The target is a bacterial nickel superoxide dismutase.

Target sequence: MSRSIPGSLVSRVLRTVDRVSPPAVAEAHCDIPCGIYDPHLMQIAALTVVRMNQLIDGLEPPVEGSHTADHVRYHNSLTRYILVKEEHAELVKREARIIWGDYFKPEHVEKYPDLHATVWNIMKLAGKNRQEVNAAAADELLAATHRFAEIFWDSKGAKSSKQPSRQAVGGEIVLPS

Starting binder: MAEQIIELANNGVSKELVIKAIKLYIKYRKGTITREERFELLDIIEDNLGEEDYLEVMKVLFA

The predicted pose of the binder on its target:
Amino acid sequence: MSRSIPGSLVSRVLRTVDRVSPPAVAEAHCDIPCGIYDPHLMQIAALTVVRMNQLIDGLEPPVEGSHTADHVRYHNSLTRYILVKEEHAELVKREARIIWGDYFKPEHVEKYPDLHATVWNIMKLAGKNRQEVNAAAADELLAATHRFAEIFWDSKGAKSSKQPSRQAVGGEIVLPS
Amino acid sequence: MAEQIIELANNGVSKELVIKAIKLYIKYRKGTITREERFELLDIIEDNLGEEDYLEVMKVLFA
């Protein structure tokens, strides 16, 4: 079906691109009033991933002999929960990329040696949570967002703590103290 | 970043994905790459390369 391209050809193409396309002017660190950055949305998305796993686990497959309508209802519920789970796993990735790309600076990578590993872990765990119904993986994703949020608030000079979510899902959320 | 795109090809990533990465690289060089297109490139790197390569591409895209 698809064939690969030799790396030597790619290298030649990219050298040509570099020669005819001047490098983008590197912009100085953002001098305009910055946007609003808060790890809250990613934690809510991760809690939603956990919640969808709980709802899926609570579904009862129809027993043998059940009416066709019961089977359709079960599969419709399962499908809708999975769609929401996947959407929110992607939202966690998006929020982490935005904060890392637009808020964090190279000096933060030095100050917080686990920042990059935390971001990478979020990417891999979000992918796993898209591909699987796996409650342990959802808990791990939430925990990774907790660590990301702790780093964020510390970088702002704020103390933070894990607090009960106070939602049907249970679990915790990191908030500034 | 060019190094990671060459690595995709050396690792046998499909022709379609390598061409997509090159097109995104061209947009990056021209300064026309959008945030969503940066995320598309990061998806390709994340799926096919490792943590060190991912960090390097992220640093360049958001420098």

Every structure and every verdict on binding here comes from a prediction, and none has been measured.

The first variant, E51K, is predicted to impair binding relative to the starting design, which serves as the baseline. E51, in the binder's fourth helix, lies against the target's H116 and W120 and forms a backbone hydrogen bond with H116. Lysine keeps W120 but trades H116 for target A117. Either the reversed charge or the lost H116 contact could be responsible.

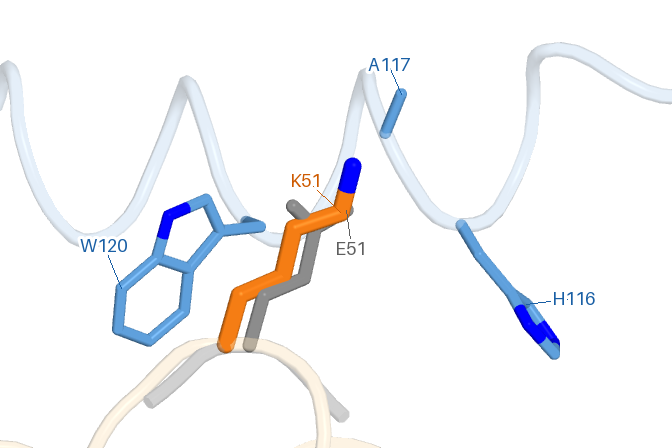
E51K beside target H116, A117 and W120, with the old side chain in gray, the new one in orange and the target's residues in blue. Throughout, dashed lines are the polar contacts of just the one model drawn; only those that persist from model to model count as bonds in the text.

L42A, in the third helix, is expected to hurt. The binder's leucine rests against target R97, whose long side chain offers a greasy stretch below its charged tip. Alanine hardly reaches it. Binder R29 picks up a contact with target P22, but that apparently does not make up for the missing bulk.

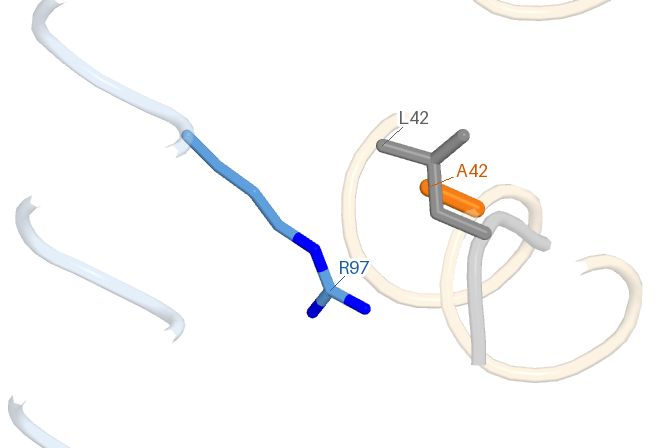
L42A next to target R97.

The calculation disfavors I6T combined with E51K. In the first helix, I6 meets the target's G7, S11 and L14, while the smaller, more polar threonine keeps only G7. K51 again exchanges target H116 for A117. Since E51K is unfavorable alone, this variant says little about the threonine.

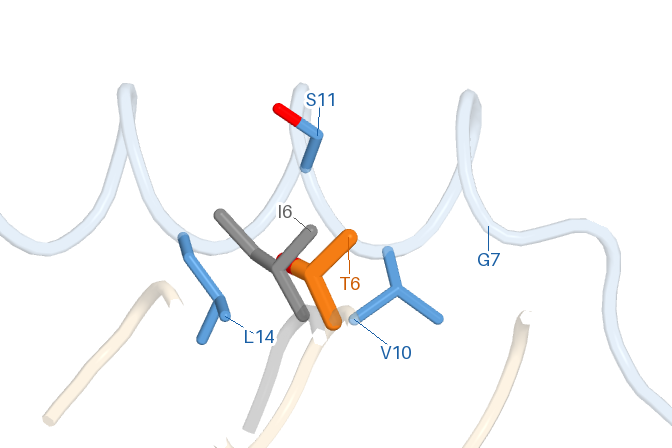
I6T with target G7, V10, S11 and L14.

Pairing I6V with K15E leaves predicted binding about the same. Valine gives up target L14 but touches V10, and stays against G7 and S11. In the second helix, E15 preserves the lysine's backbone hydrogen bond to target R3 and adds a salt bridge to it, while shifting from target I5 toward S4. The two mutations may each be neutral or may cancel, and neither is kept.

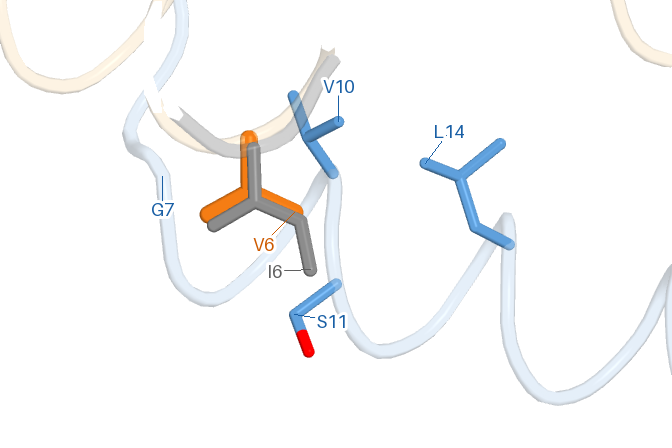
I6V among target G7, V10, S11 and L14.

E46R is predicted to impair binding severely. In the baseline, this third-helix glutamate forms salt bridges with target K93 and R97, lies against W120 and M123, and makes a backbone hydrogen bond with K124. The variant cannot be placed reliably on the target, so there are no new contacts to read. The likely problem is a large positive side chain put where the target's own positive charges had an acidic partner.

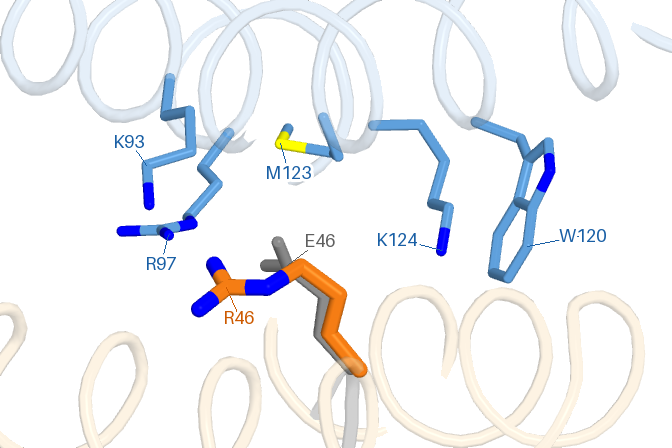
E46R with target K93, R97, W120, M123 and K124.

Next comes F39Y, which is expected to hurt. The phenylalanine, also in the third helix, sits against the target's R94, R97 and I98, and tyrosine retains only R97. Nearby, binder L42 loses its contact with R97 and binder E46 loses its salt bridge to it. The added hydroxyl may be awkward to accommodate here, unsettling the neighbors.

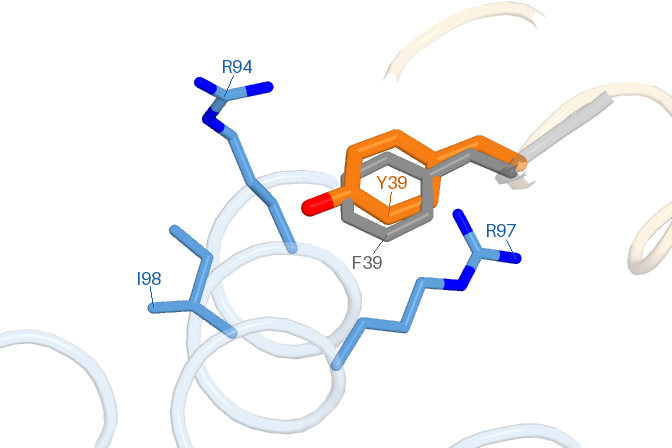
F39Y beside target R94, R97 and I98.

A2R makes no appreciable difference to the prediction. Near the start of the binder's first helix, alanine only grazes target L14, whereas arginine lies along it and forms a salt bridge with target D18. That looks like a gain, but an exposed ion pair competes with water and may be worth little. The baseline keeps its alanine.

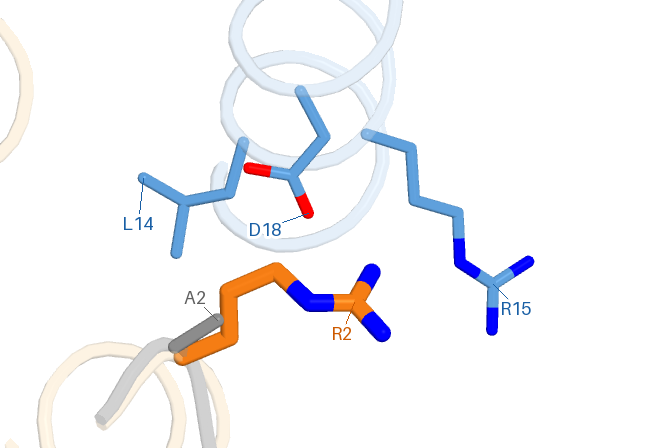
A2R near target L14, R15 and D18.

With L42R, the calculation turns sharply against the design. The leucine that leaned on target R97 becomes an arginine itself, and no trustworthy model of the complex emerges. Repulsion between the two positive side chains is a plausible cause. Taken with L42A, this suggests that the position needs some bulk without a positive charge.

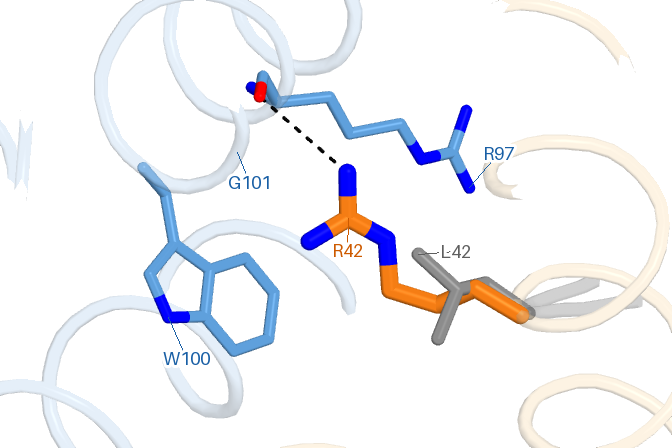
L42R with target R97, W100 and G101.

I5L and Y54L together are predicted to weaken binding. At binder position 5, leucine touches target L14 just as isoleucine does. In the fourth helix, Y54 lies against target W120 and M123 and hydrogen-bonds to R97; leucine keeps the nonpolar contacts but cannot make the bond. Binder E46 also loses M123 and K124, and binder L55 loses W100. Removing the aromatic ring may loosen this whole patch, though I5L could share the blame.

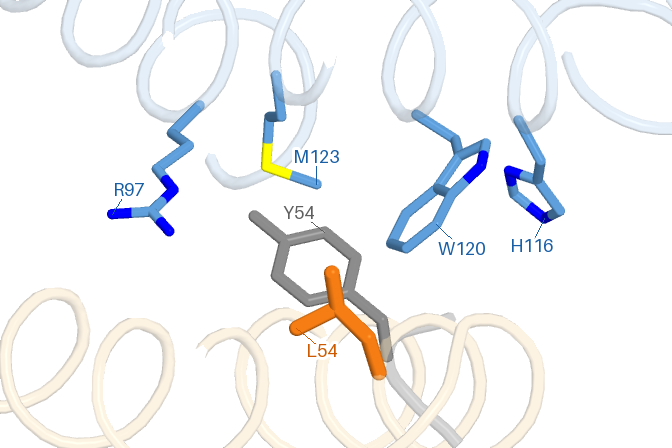
Y54L with target R97, H116, W120 and M123.

F39L plus E51R is expected to hurt a great deal. The mutations remove the binder's ring from beside target R94, R97 and I98, and replace the glutamate at target H116 and W120 with a long, positive side chain. The resulting complex is too uncertain to interpret. E51R echoes the unfavorable E51K, but its share cannot be separated from that of F39L.

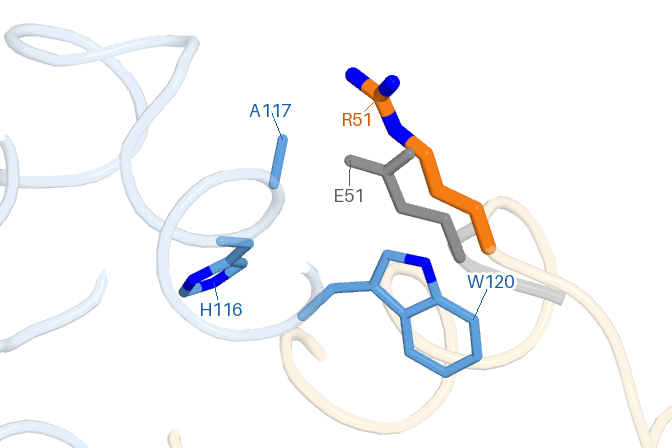
E51R near target H116, A117 and W120.

The conservative swap E51D is disfavored by the calculation. Aspartate keeps the negative charge and still touches target W120, but it is one carbon shorter, and both the contact and the hydrogen bond with target H116 disappear. Charge alone therefore does not explain position 51. Glutamate's particular reach probably matters too.

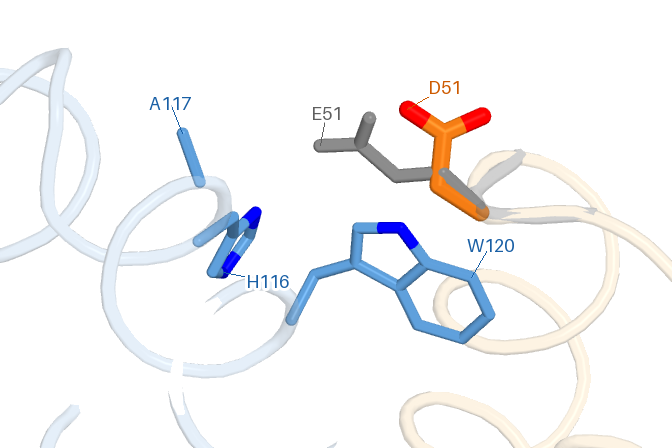
E51D with target H116, A117 and W120.

V13I with E46N is predicted to impair binding. Binder position 13 lies in a loop and only brushes target S4 with either side chain. N46 hydrogen-bonds to target W120 and keeps the backbone bond with K124, but has no charge to pair with K93 and R97. Binder E36 and F39 also lose touch with target R94. Scattered new contacts, including a hydrogen bond from binder N10 to the backbone of target G7, do not compensate. The lost acid is the likelier cause.

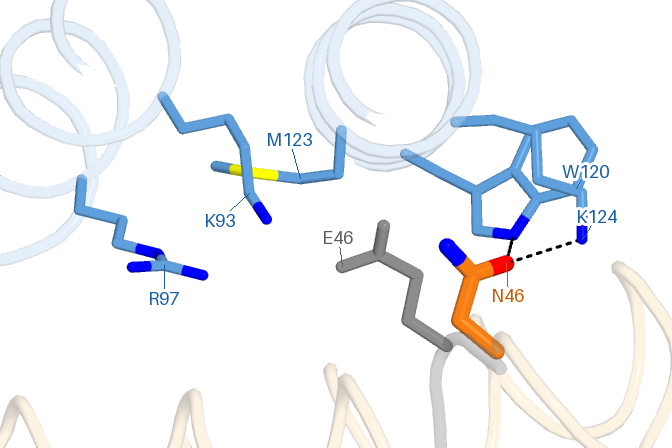
E46N among target K93, R97, W120, M123 and K124.

The calculation comes out against E46H with L55Y. Histidine lies against target W120, M123 and K124, but the salt bridges to K93 and R97 are gone. In the fourth helix, L55 touches target W100 and H116, while tyrosine holds only H116. Either mutation could be costly, although every replacement of E46 so far has appeared in a disfavored variant.

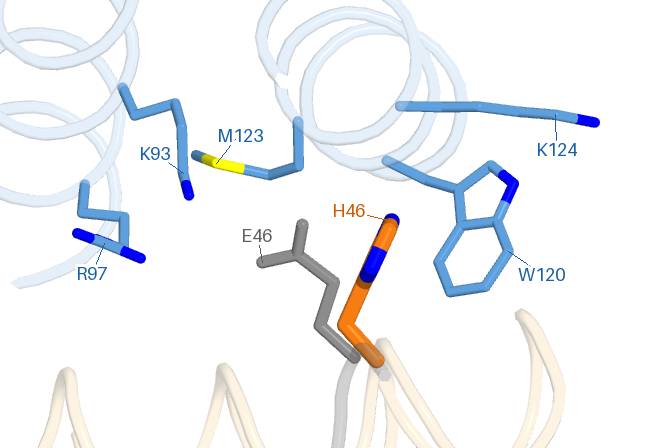
E46H with target K93, R97, W120, M123 and K124.

L55F is predicted to improve binding substantially, and it becomes the new baseline. Phenylalanine keeps the leucine's contacts with target W100 and H116 and extends to V119, while binder F39 slips away from target I98. A larger, flat, nonpolar side chain seems to fill this largely aromatic site better. Tyrosine lost W100 in the previous variant, perhaps because of its hydroxyl, though E46H clouds that comparison.

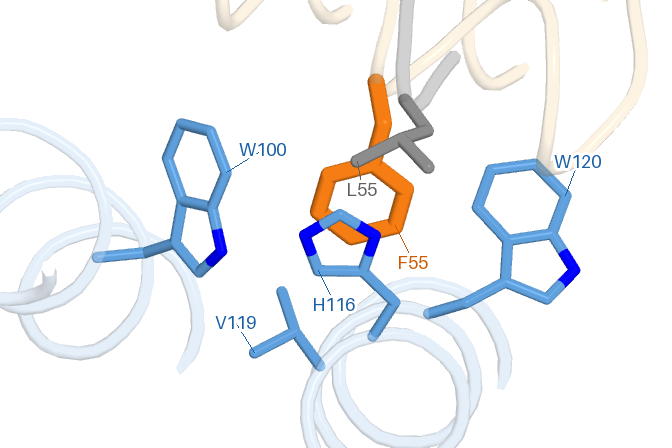
L55F against target W100, H116, V119 and W120.

On this new baseline, Y54R is expected to do serious harm. The tyrosine lies against target W120 and M123 and hydrogen-bonds to R97, and with arginine in its place the prediction finds no convincing way to seat the binder. The mutation presumably both removes a well-fitting ring and brings a positive charge close to R97.

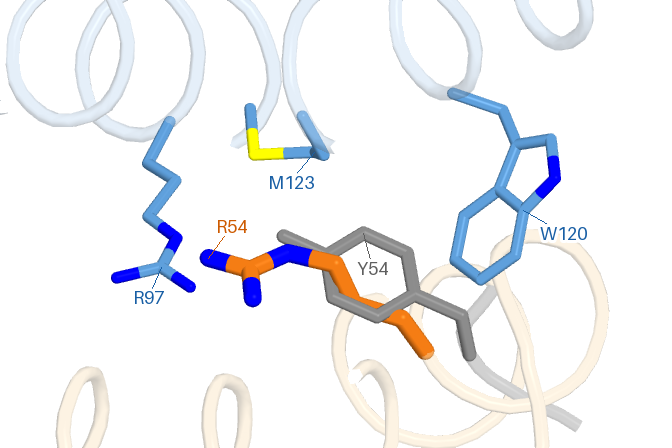
Y54R, laid onto the baseline's pose, with target R97, W120 and M123.

R35Q with F39V, both in the third helix, is favored by the calculation, and the pair joins L55F in the baseline. Binder R35 had a salt bridge with target D102 and a contact with I98, but also sat close to the positive R94. Glutamine gives up all of these and just skims target C30. Valine keeps target R97 and lets go of R94.

Elsewhere, binder F62 gains a contact with R97, but salt bridges vanish between binder E36 and target R94, and from binder D43 and E46 to R97. D43 also ends up near the like-charged target E90. Relief of the repulsion at R94 may contribute, but the contacts do not readily explain the gain, and neither mutation can be credited alone.

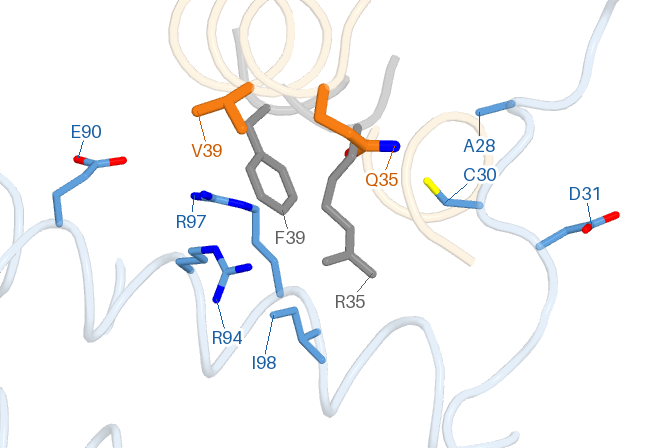
R35Q and F39V with target A28, C30, D31, E90, R94, R97 and I98.

I6T, now by itself, is expected neither to help nor to hurt. In the current baseline the isoleucine touches target G7, V10, S11 and L14, and threonine retreats to G7 alone. Binder K59 also loses target W100. These contacts seem to contribute little, which suggests that E51K was the liability in the earlier pairing. I6 stays.

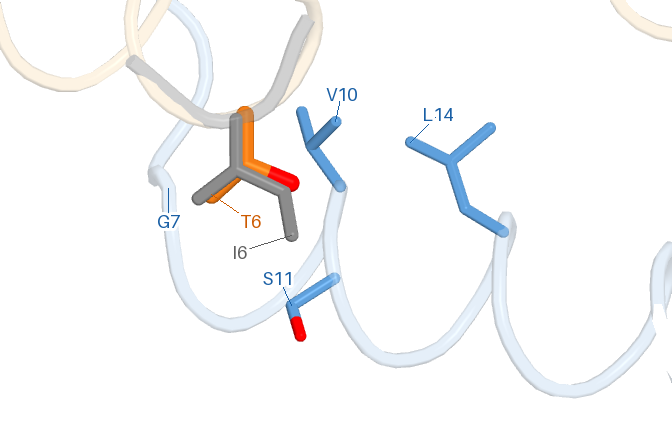
I6T beside target G7, V10, S11 and L14.

R38I with F55Q is strongly disfavored by the calculation. R38, in the binder's third helix, makes only glancing contact with target E27 and A28, whereas F55 is nestled against W100, H116 and V119. The variant yields no dependable arrangement of the two proteins. Replacing that ring with a polar amide is the more obvious suspect, given the gain from L55F, but R38I is not tested separately.

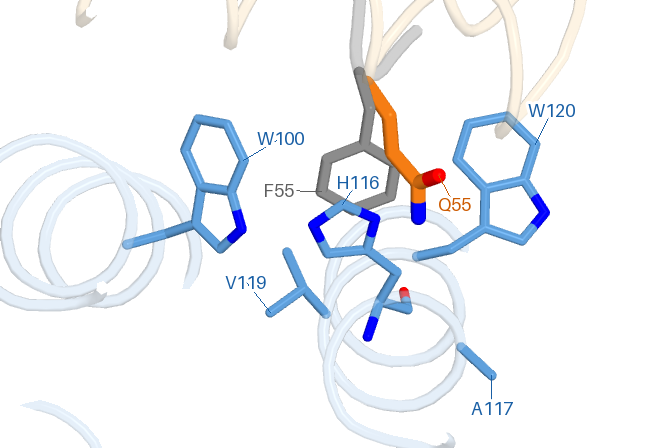
F55Q, laid onto the baseline's pose, with target W100, H116, A117, V119 and W120.

For Y54F with K59E, predicted binding is essentially unchanged. Phenylalanine meets target W120 and M123 just as the tyrosine does, and in this baseline the tyrosine has already lost its hydrogen bond to R97. Further along the fourth helix, glutamate touches target W100 as lysine did. Unless the two effects cancel, the ring matters more than the hydroxyl at 54, and charge matters little at 59. Neither mutation is carried forward.

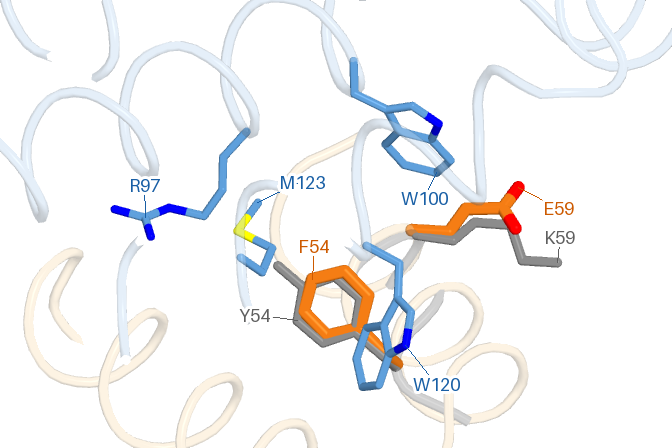
Y54F and K59E with target R97, W100, W120 and M123.

The best design overall carries R35Q, F39V and L55F. It is predicted to bind much better than the starting design, and its interface is modelled with confidence.

Final binder: MAEQIIELANNGVSKELVIKAIKLYIKYRKGTITQEERVELLDIIEDNLGEEDYFEVMKVLFA

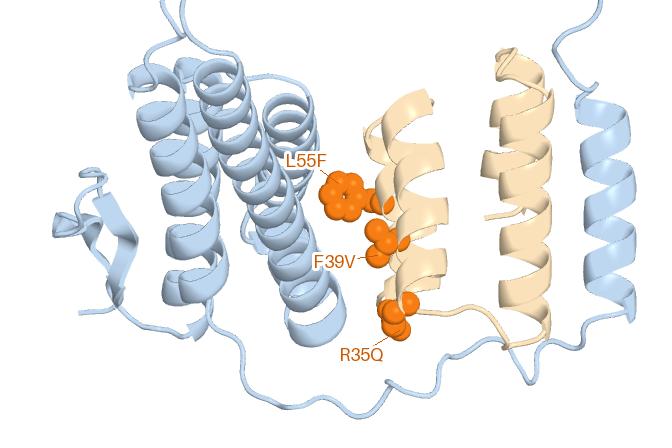
The whole final complex, with the target in pale blue, the binder in pale orange and the side chains that differ from the start as orange spheres.

On this target, the predictions favor nonpolar rings in the binder's fourth helix. Phenylalanine at 55, against target W100, H116 and V119, gives the clearest gain, and tyrosine or phenylalanine at 54 suits target W120 and M123. Variants with leucine or arginine at 54, or tyrosine or glutamine at 55, fare worse, though most carry a second mutation. Beside these rings, glutamate at 51 is preferred to lysine or aspartate.

The third helix faces a positive stretch of the target made up of K93, R94 and R97. Here the predictions favor glutamate at 46, which pairs with K93 in the final design as binder D43 does, and leucine over alanine at 42. Glutamine at 35 and valine at 39 are favored as a pair, while tyrosine at 39 is disfavored. The clearest thing to avoid is added positive charge near target R97: arginine at binder position 42, 46 or 54 is each predicted to be very damaging.

The first two helices hold the target's N-terminal segment, with binder I5 and I22 against target L14, I26 against V17, and Y25 and R29 bonding to D18. None of those binder residues is tested alone. At nearby positions 2, 6 and 15, the mutations tried appear tolerated, and new salt bridges bring no predicted benefit. The calculation responds most to how well the binder's side chains fit the target's aromatic patch and the positive charges beside it.